Biochemist: The site on this Oscillospiraceae DUF2513 domain-containing protein mixes greasy phenylalanines on loops with charged side chains. How does a minibinder cover the rings while accommodating the charges?

The target sequence is: MKLNPDCIRDILMECEDKCAPYKNTVFRFQEQFIRGENKYSWDETIYHLKQCEMNGFFSRISHDFAGAYRVIDITPKAHEFLANIRNDNVWIKTKDMASKVGSFSLDVLKSCASAVISGIIKSRFGI

The starting binder, of 80 residues, is: SSEEEKAEVEKQHIKITAKRIKAKARKMRKGEPTKEELDNFVDAAGALLKRAKKFEEDPEIRKIYKELMKLYKEFKKMQQ

The predicted pose of the binder on its target:
């Protein structure tokens, strides 16, 4: 399955909304999550949950006895990533730049987001 | 049809998940569950109850619903 960076962002934002002390984010079989409503199949959701885990975005994720995926919290790495790409305009430009580079890897997306933000600062402040 | 196939997949998953929940309940009764185990059980049982209610016309699913409700109430009390 091809990596969909929008699914990664939506999953991380869902977890940011829901994860708290004594609360986790739960992804259940064939249930749409709020930020992914009408966007992703269950297979696409579990694929990108595993991609988030592999990229160090989750402090802990478990596949429980009932088949649900439970995200305990997101990492400082994930929070840093979200801080850069939460804005839709930044995100659109970030994805466009990453596409031209030919990679949607986390490292490339982070570098592109930083470059997009720097360009906005330069444009607004003439630096 | 595609709708009938989706409903059948959902019913089969409800049945399988109910078996797993019952097995987990038996295990938890024999030991002292952690707070995390108890919370996850109550959440999973509650979620399956909602799914099963959509198929009340199916006698097997209706039986599962009644059994799950008993387990849910039992472990909900332990959660307090």
């Amino acid at each position: 399955m091809k990596l969909n960076p929008d699914c990664i962002r939506d999953i991380l934002m869902e977890c940011e909304d829901k994860c708290a002390p004594y609360k986790n984010t739960v992804f259940r079989f064939q249930e749409q999550f709020i930020r992914g409503e009408n966007k992703y199949s269950w297979d696409e959701t579990i694929y990108h949950l595993k991609q988030c885990e592999m990229n160090g975005f989750f402090s802990r994720i478990s596949h429980d006895f009932a088949g649900a995926y439970r995200v305990i919290d997101i990492t400082p790495k994930a929070h840093e990533f979200l801080a850069n790409i939460r804005n839709d305009n930044v995100w659109i430009k970030t994805k466009d730049m990453a596409s031209k580079v030919g990679s949607f890897s986390l490292d490339v997306l982070k570098s592109c987001a930083s470059a997009v933000i720097s360009g906005i600062i330069k444009s607004r402040f003439g630096i | 049809s595609s709708e009938e196939e989706k409903a059948e997949v959902e019913k089969q998953h409800i049945k399988i998940t109910a078996k797993r929940i019952k097995a987990k309940a038996r295990k938890m009764r024999k030991g002292e569950p952690t707070k995390e185990e108890l919370d996850n059980f109550v959440d999973a049982a509650g979620a399956l109850l909602k799914r099963a209610k959509k198929f009340e016309e199916d006698p097997e699913i209706r039986k599962i619903y009644k059994e799950l409700m008993k387990l849910y109430k039992e472990f909900k009390k332990m959660q307090q």

Structural biologist: We can follow that through mutations, comparing each step with the reference, the best design so far. However plausible they seem, these structures and binding effects are all computed, not measured.

Biochemist: We begin with E36D, D43L and A44M on binder helix 2. E36 forms a salt bridge with target R60, D43 pairs with target R28 and R70, and A44 rests against target F65.

Structural biologist: The combination is computed to be strongly unfavorable, and no reliable pose emerges. Shortening one acid, removing another and crowding F65 could each contribute.

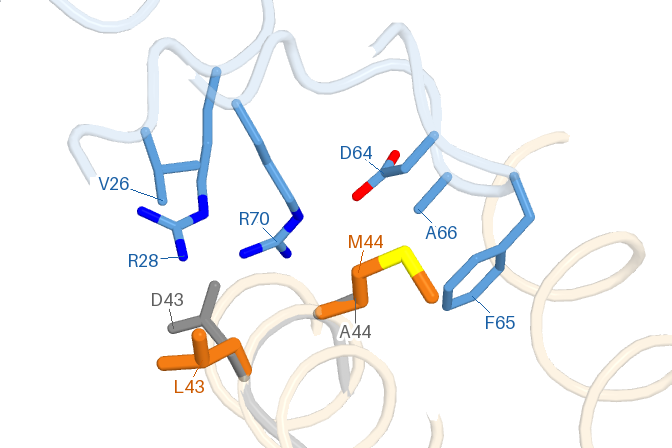
Binder A44M and D43L are overlaid on the earlier pose near target R28, F65 and R70, with old side chains gray, new ones orange and target residues blue. The close-ups each come from a single predicted structure, whose polar contacts are dashed; some don't hold up in repeat predictions, and the text doesn't count them.

Biochemist: What about N40R alone? Binder N40, on helix 2, lies against target R70 and makes a backbone hydrogen bond with it.

Structural biologist: It underperforms in silico, and its placement is uncertain. A positive charge beside the target's arginine would plausibly be repelled.

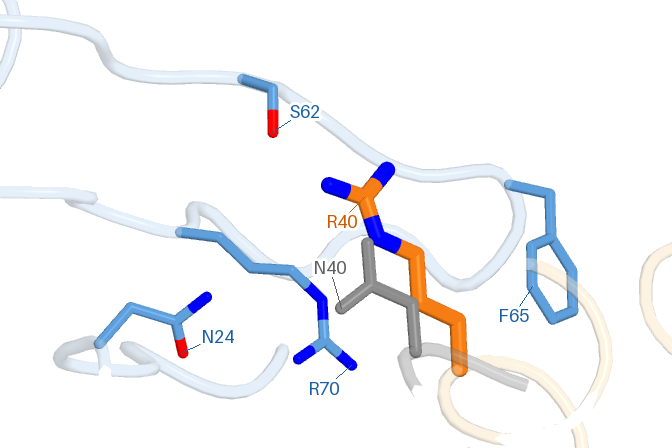
Binder N40R is shown with target N24, F65 and R70.

Biochemist: And A44W, where the binder's alanine meets target F65?

Structural biologist: That is computed to be highly unfavorable, with no dependable binding geometry. I infer that the methyl group lets the phenylalanine approach helix 2 closely, leaving too little room for an indole.

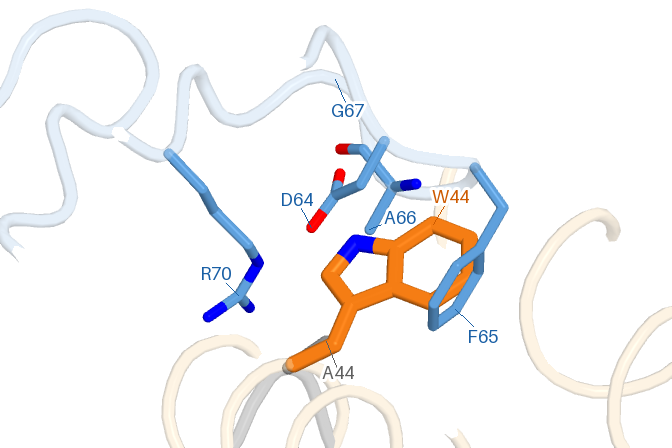
Binder A44W is superimposed on the earlier pose beside target D64, F65 and A66.

Biochemist: The next step combines E10K, E36D and A47M. Binder E10, on helix 1, grazes target F29; on helix 2, E36 pairs with target R60 and A47 contacts target R28.

Structural biologist: Together they underperform badly in silico. Without a trustworthy pose, I can only suggest that aspartate reaches R60 poorly, methionine crowds R28, or the charge reversal is costly.

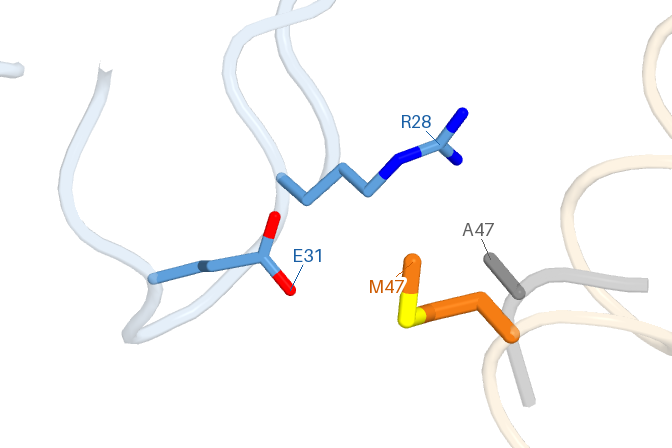
Binder A47M appears with target R28 and E31.

Biochemist: How does I21L fare? That isoleucine on binder helix 1 touches target F65.

Structural biologist: It is computed to be very unfavorable, and the binder cannot be placed with confidence. Leucine is similarly greasy but branches farther from the backbone, so shape probably matters beside this ring.

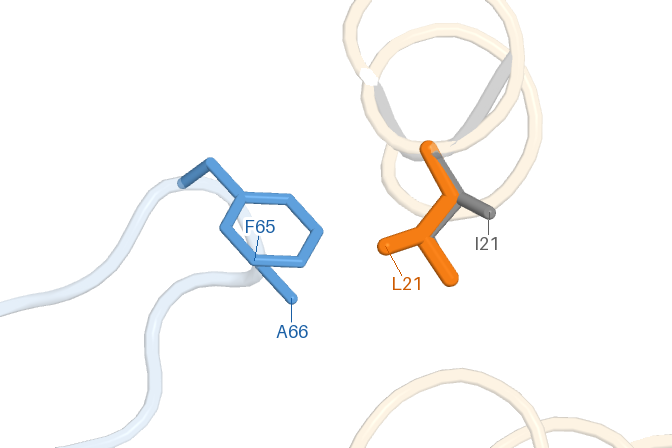
Binder I21L is laid onto the earlier pose near target F65 and A66.

Biochemist: D43F replaces the binder aspartate that bridges target R28 and R70. What follows?

Structural biologist: The variant underperforms by a wide margin in silico and has no convincing pose. An aromatic ring can stack against arginine, but here it apparently cannot substitute for a compact negative charge.

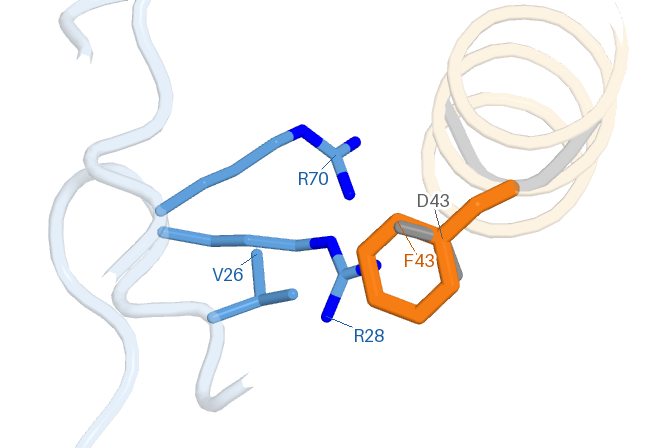
Binder D43F is overlaid on the earlier pose with target V26, R28 and R70.

Biochemist: Then comes H13Y, where the histidine on binder helix 1 leans against target F29.

Structural biologist: This is computed to be strongly favorable and becomes the reference. Tyrosine keeps the F29 contact, binder V9 joins it, and binder R51 gains a hydrogen bond to the F29 backbone. The larger ring may seat that loop better against both helices.

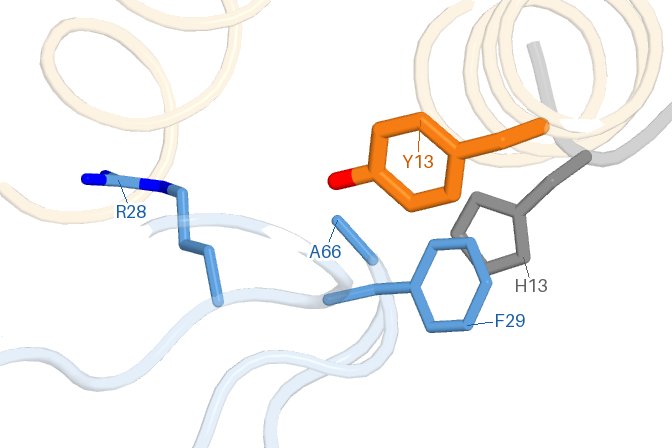
Binder H13Y is shown among target R28, F29 and A66.

Biochemist: What does K24E do? The lysine, on binder helix 1, lies against target F65.

Structural biologist: It is essentially neutral in silico and is not adopted. Glutamate also touches F65, suggesting that the contact depends on the side chain's carbon stretch more than its charge.

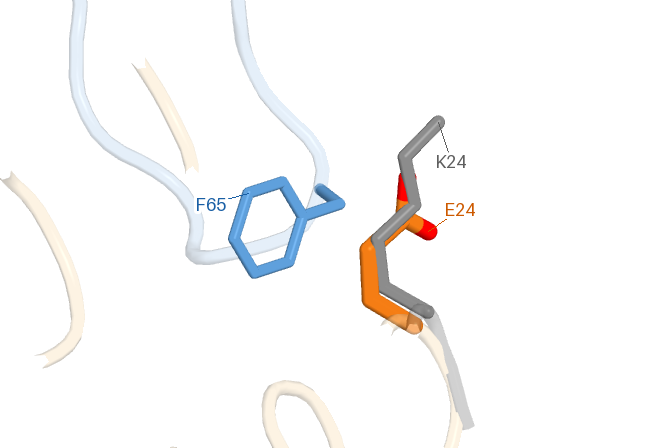
Binder K24E appears beside target F65.

Biochemist: Now take Y13N, N40I and M78Q. Binder Y13 contacts target F29, N40 contacts target R70, and M78, on helix 3, has no persistent target partner.

Structural biologist: This set underperforms severely in silico. N13 still meets F29, I40 touches target D64, F65 and R70, and binder E10 reaches target Q30. However, the backbone hydrogen bond to R70 disappears, as do the contacts of binder V9 and R51 with F29. Losing tyrosine may undo the loop's seating, though the mutations are not separated.

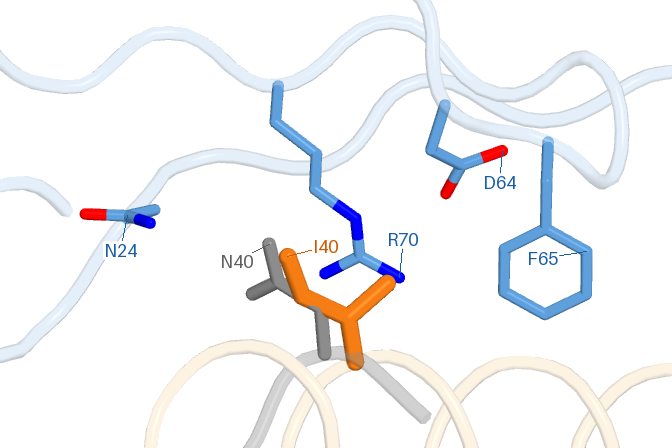
Binder N40I is drawn with target D64, F65 and R70.

Biochemist: What of E36L, A47L and R51Q, all on binder helix 2? The original residues engage target R60, R28 and the F29 backbone, respectively.

Structural biologist: They are computed to be markedly unfavorable, leaving the pose unresolved. Leucine cannot preserve the salt bridge to R60, extra bulk may crowd R28, and glutamine may fall short of F29.

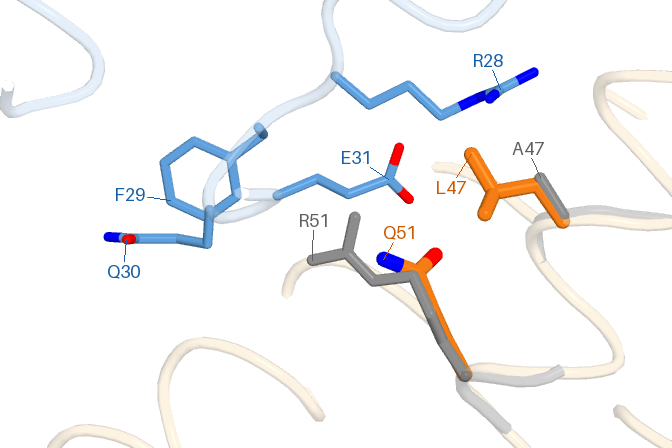
Binder R51Q and A47L are superimposed on the earlier pose near target R28, F29 and E31.

Biochemist: And N40W, replacing the binder asparagine against target R70?

Structural biologist: In silico, it underperforms heavily. No reliable complex is predicted, but tryptophan may simply be too large for the space beside R70.

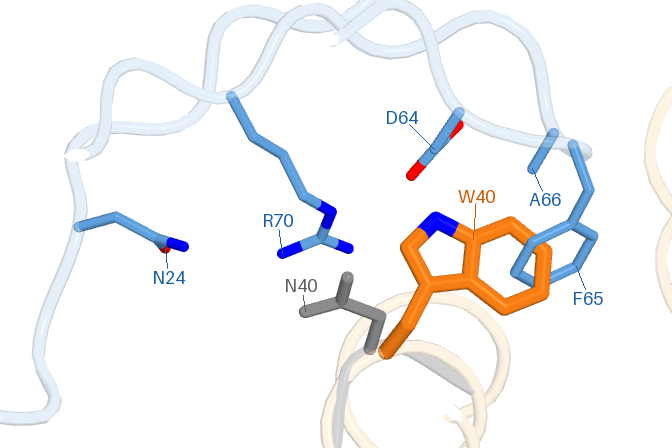
Binder N40W is laid onto the earlier pose among target N24, F65 and R70.

Biochemist: Next are I21V, K24E and N40I. Binder I21 and K24 both touch target F65, while N40 sits against target R70.

Structural biologist: This combination outperforms the reference in silico, and all three mutations carry forward. V21 and E24 retain F65, and I40 lies against R70 without the backbone hydrogen bond. Binder Y13 gains a hydrogen bond to the target A66 backbone, while V9 loses target F29. Valine preserves the branching near the backbone that leucine lacks, which may suit F65, but no single mutation can claim the gain.

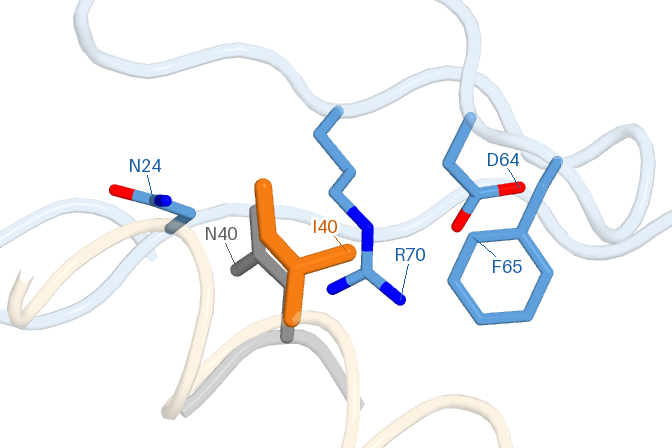
Binder N40I is pictured near target N24, D64, F65 and R70.

Biochemist: How about R51D, E56P and M78Q? Binder R51 now forms a salt bridge with target E31 as well as bonding to the F29 backbone. Binder E56, in a loop, and M78 lack stable target contacts.

Structural biologist: The result is computed to be strongly unfavorable. D51 loses those interactions and puts a negative charge near E31. Repulsion is a likely cause, although proline might also distort the binder's loop.

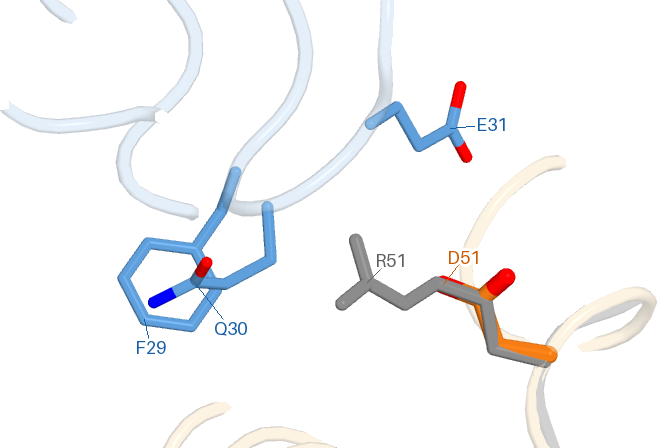
Binder R51D is shown with target F29, Q30 and E31.

Biochemist: Consider V9S, I40H and A47W. Binder V9 just brushes target Q30, I40 meets target R70, and A47 meets target R28.

Structural biologist: They underperform greatly in silico. Those contacts persist, and hydrogen bonds appear from H40 to target N24 and from W47 to target E31. The contacts therefore do not explain the loss; added hydrogen bonds need not improve predicted binding.

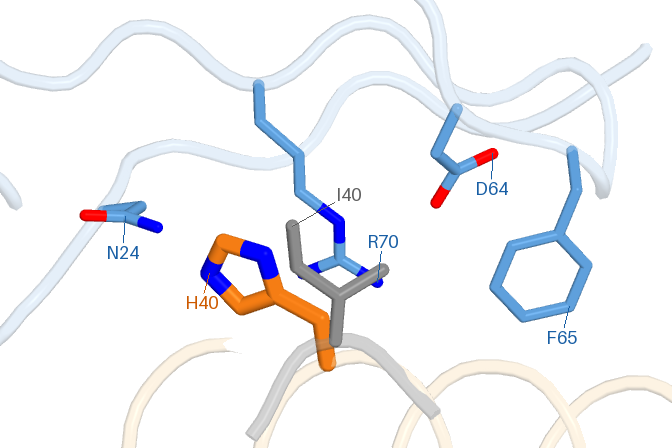
Binder I40H appears among target N24, F65 and R70.

Biochemist: What happens with M78Q by itself, at that helix 3 position without a lasting target contact?

Structural biologist: It is computed to be about neutral, so the reference stays. Glutamine finds no steady partner either. This suggests that the accompanying mutations caused the losses in earlier steps containing M78Q.

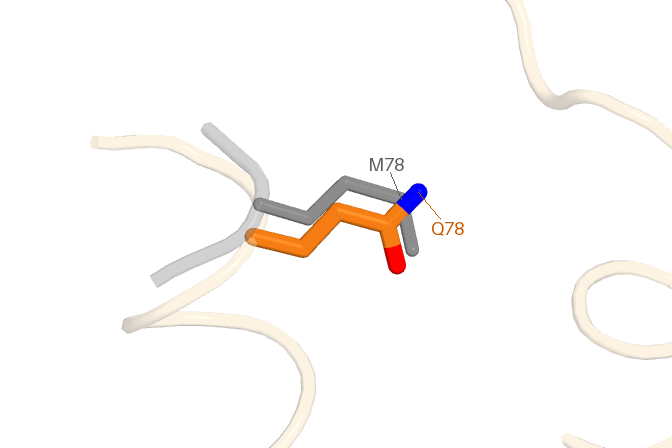
Binder M78Q is shown with no target residue close enough to draw.

Biochemist: Then Y13N, T17L and L68A? Binder Y13 touches target F29 and bonds to the A66 backbone. T17, a helical turn along, contacts A66, and L68, on helix 3, has no regular target contact.

Structural biologist: The trio is computed to be favorable and becomes the reference. N13 touches target F29 and Q30, L17 spans F29 and A66, and A68 remains unengaged. Binder I16 and R20 now reach F29 too, with R20 leaving target F65 and hydrogen bonding to the A66 backbone. Leucine may supply nonpolar cover that makes tyrosine dispensable, which could explain why Y13N fares differently in this company, but its contribution is not isolated.

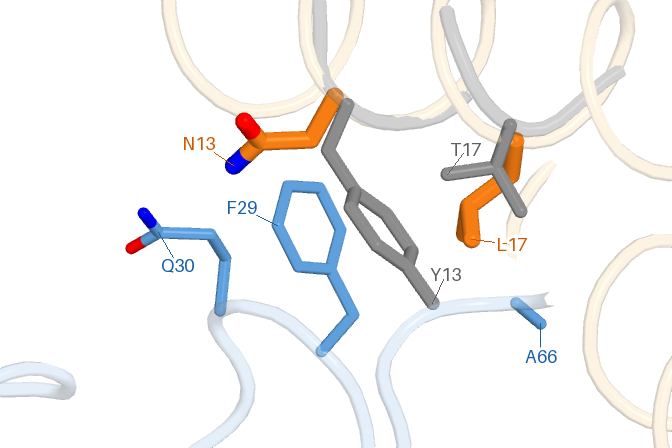
Binder Y13N and T17L are shown near target F29, Q30 and A66, with the old binder laid onto the new pose.

Biochemist: What about E10Q, E24G and F41R? Binder E10 skims target Q30, while E24 and the helix 2 residue F41 both contact target F65.

Structural biologist: That variant underperforms sharply in silico. Q10 and G24 have no steady target contacts, although R41 still meets F65. Binder L17 loses target F29, V21 loses F65, and A47 loses target R28. Arginine may spoil the nonpolar surroundings of F65, and glycine may loosen helix 1.

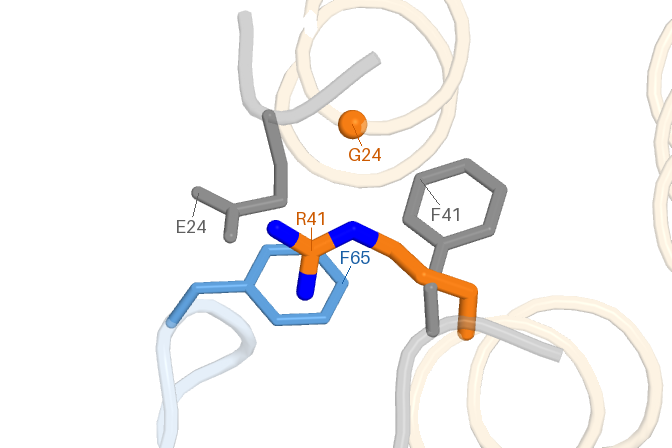
Binder F41R and E24G are drawn beside target F65.

Biochemist: Which design comes out best overall?

Structural biologist: The one carrying H13N, T17L, I21V, K24E, N40I and L68A relative to the start. It far outperforms the starting binder in silico, and its interface is predicted with confidence.

Its sequence is: SSEEEKAEVEKQNIKILAKRVKAEARKMRKGEPTKEELDIFVDAAGALLKRAKKFEEDPEIRKIYKEAMKLYKEFKKMQQ

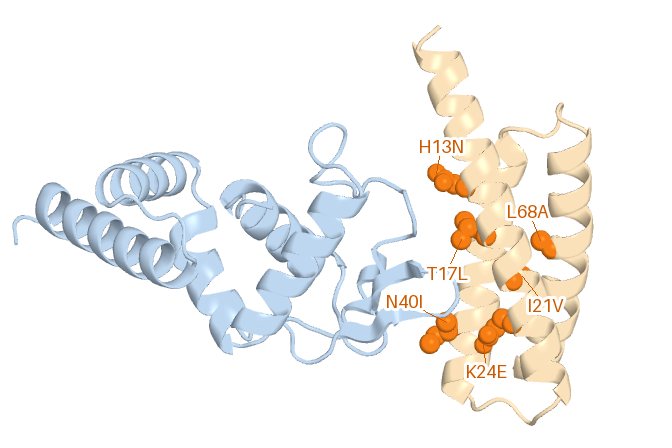
The whole final complex shows the target in pale blue and the binder in pale orange, with side chains that differ from the start as orange spheres.

Biochemist: So what does this target want from a binder?

Structural biologist: The predictions favor closely fitted cover for both phenylalanines. Around target F65, that means a beta-branched valine or isoleucine at binder position 21, aromatic F41 and small A44, while position 24 accepts lysine or glutamate. Around target F29, they favor either tyrosine at binder position 13 or N13 together with L17, supported by I16 and R20.

They also favor matched charges: binder E36 with target R60, binder D43 with target R28 and R70, and binder R51 with target E31 and the F29 backbone. Binder position 40 accommodates asparagine or isoleucine.

Single mutations argue against leucine at 21, arginine or tryptophan at 40, phenylalanine at 43 and tryptophan at 44. With less certainty, because the mutations come in groups, the predictions also discourage bulk at 47, arginine at 41, glycine at 24, and replacing E36 or R51.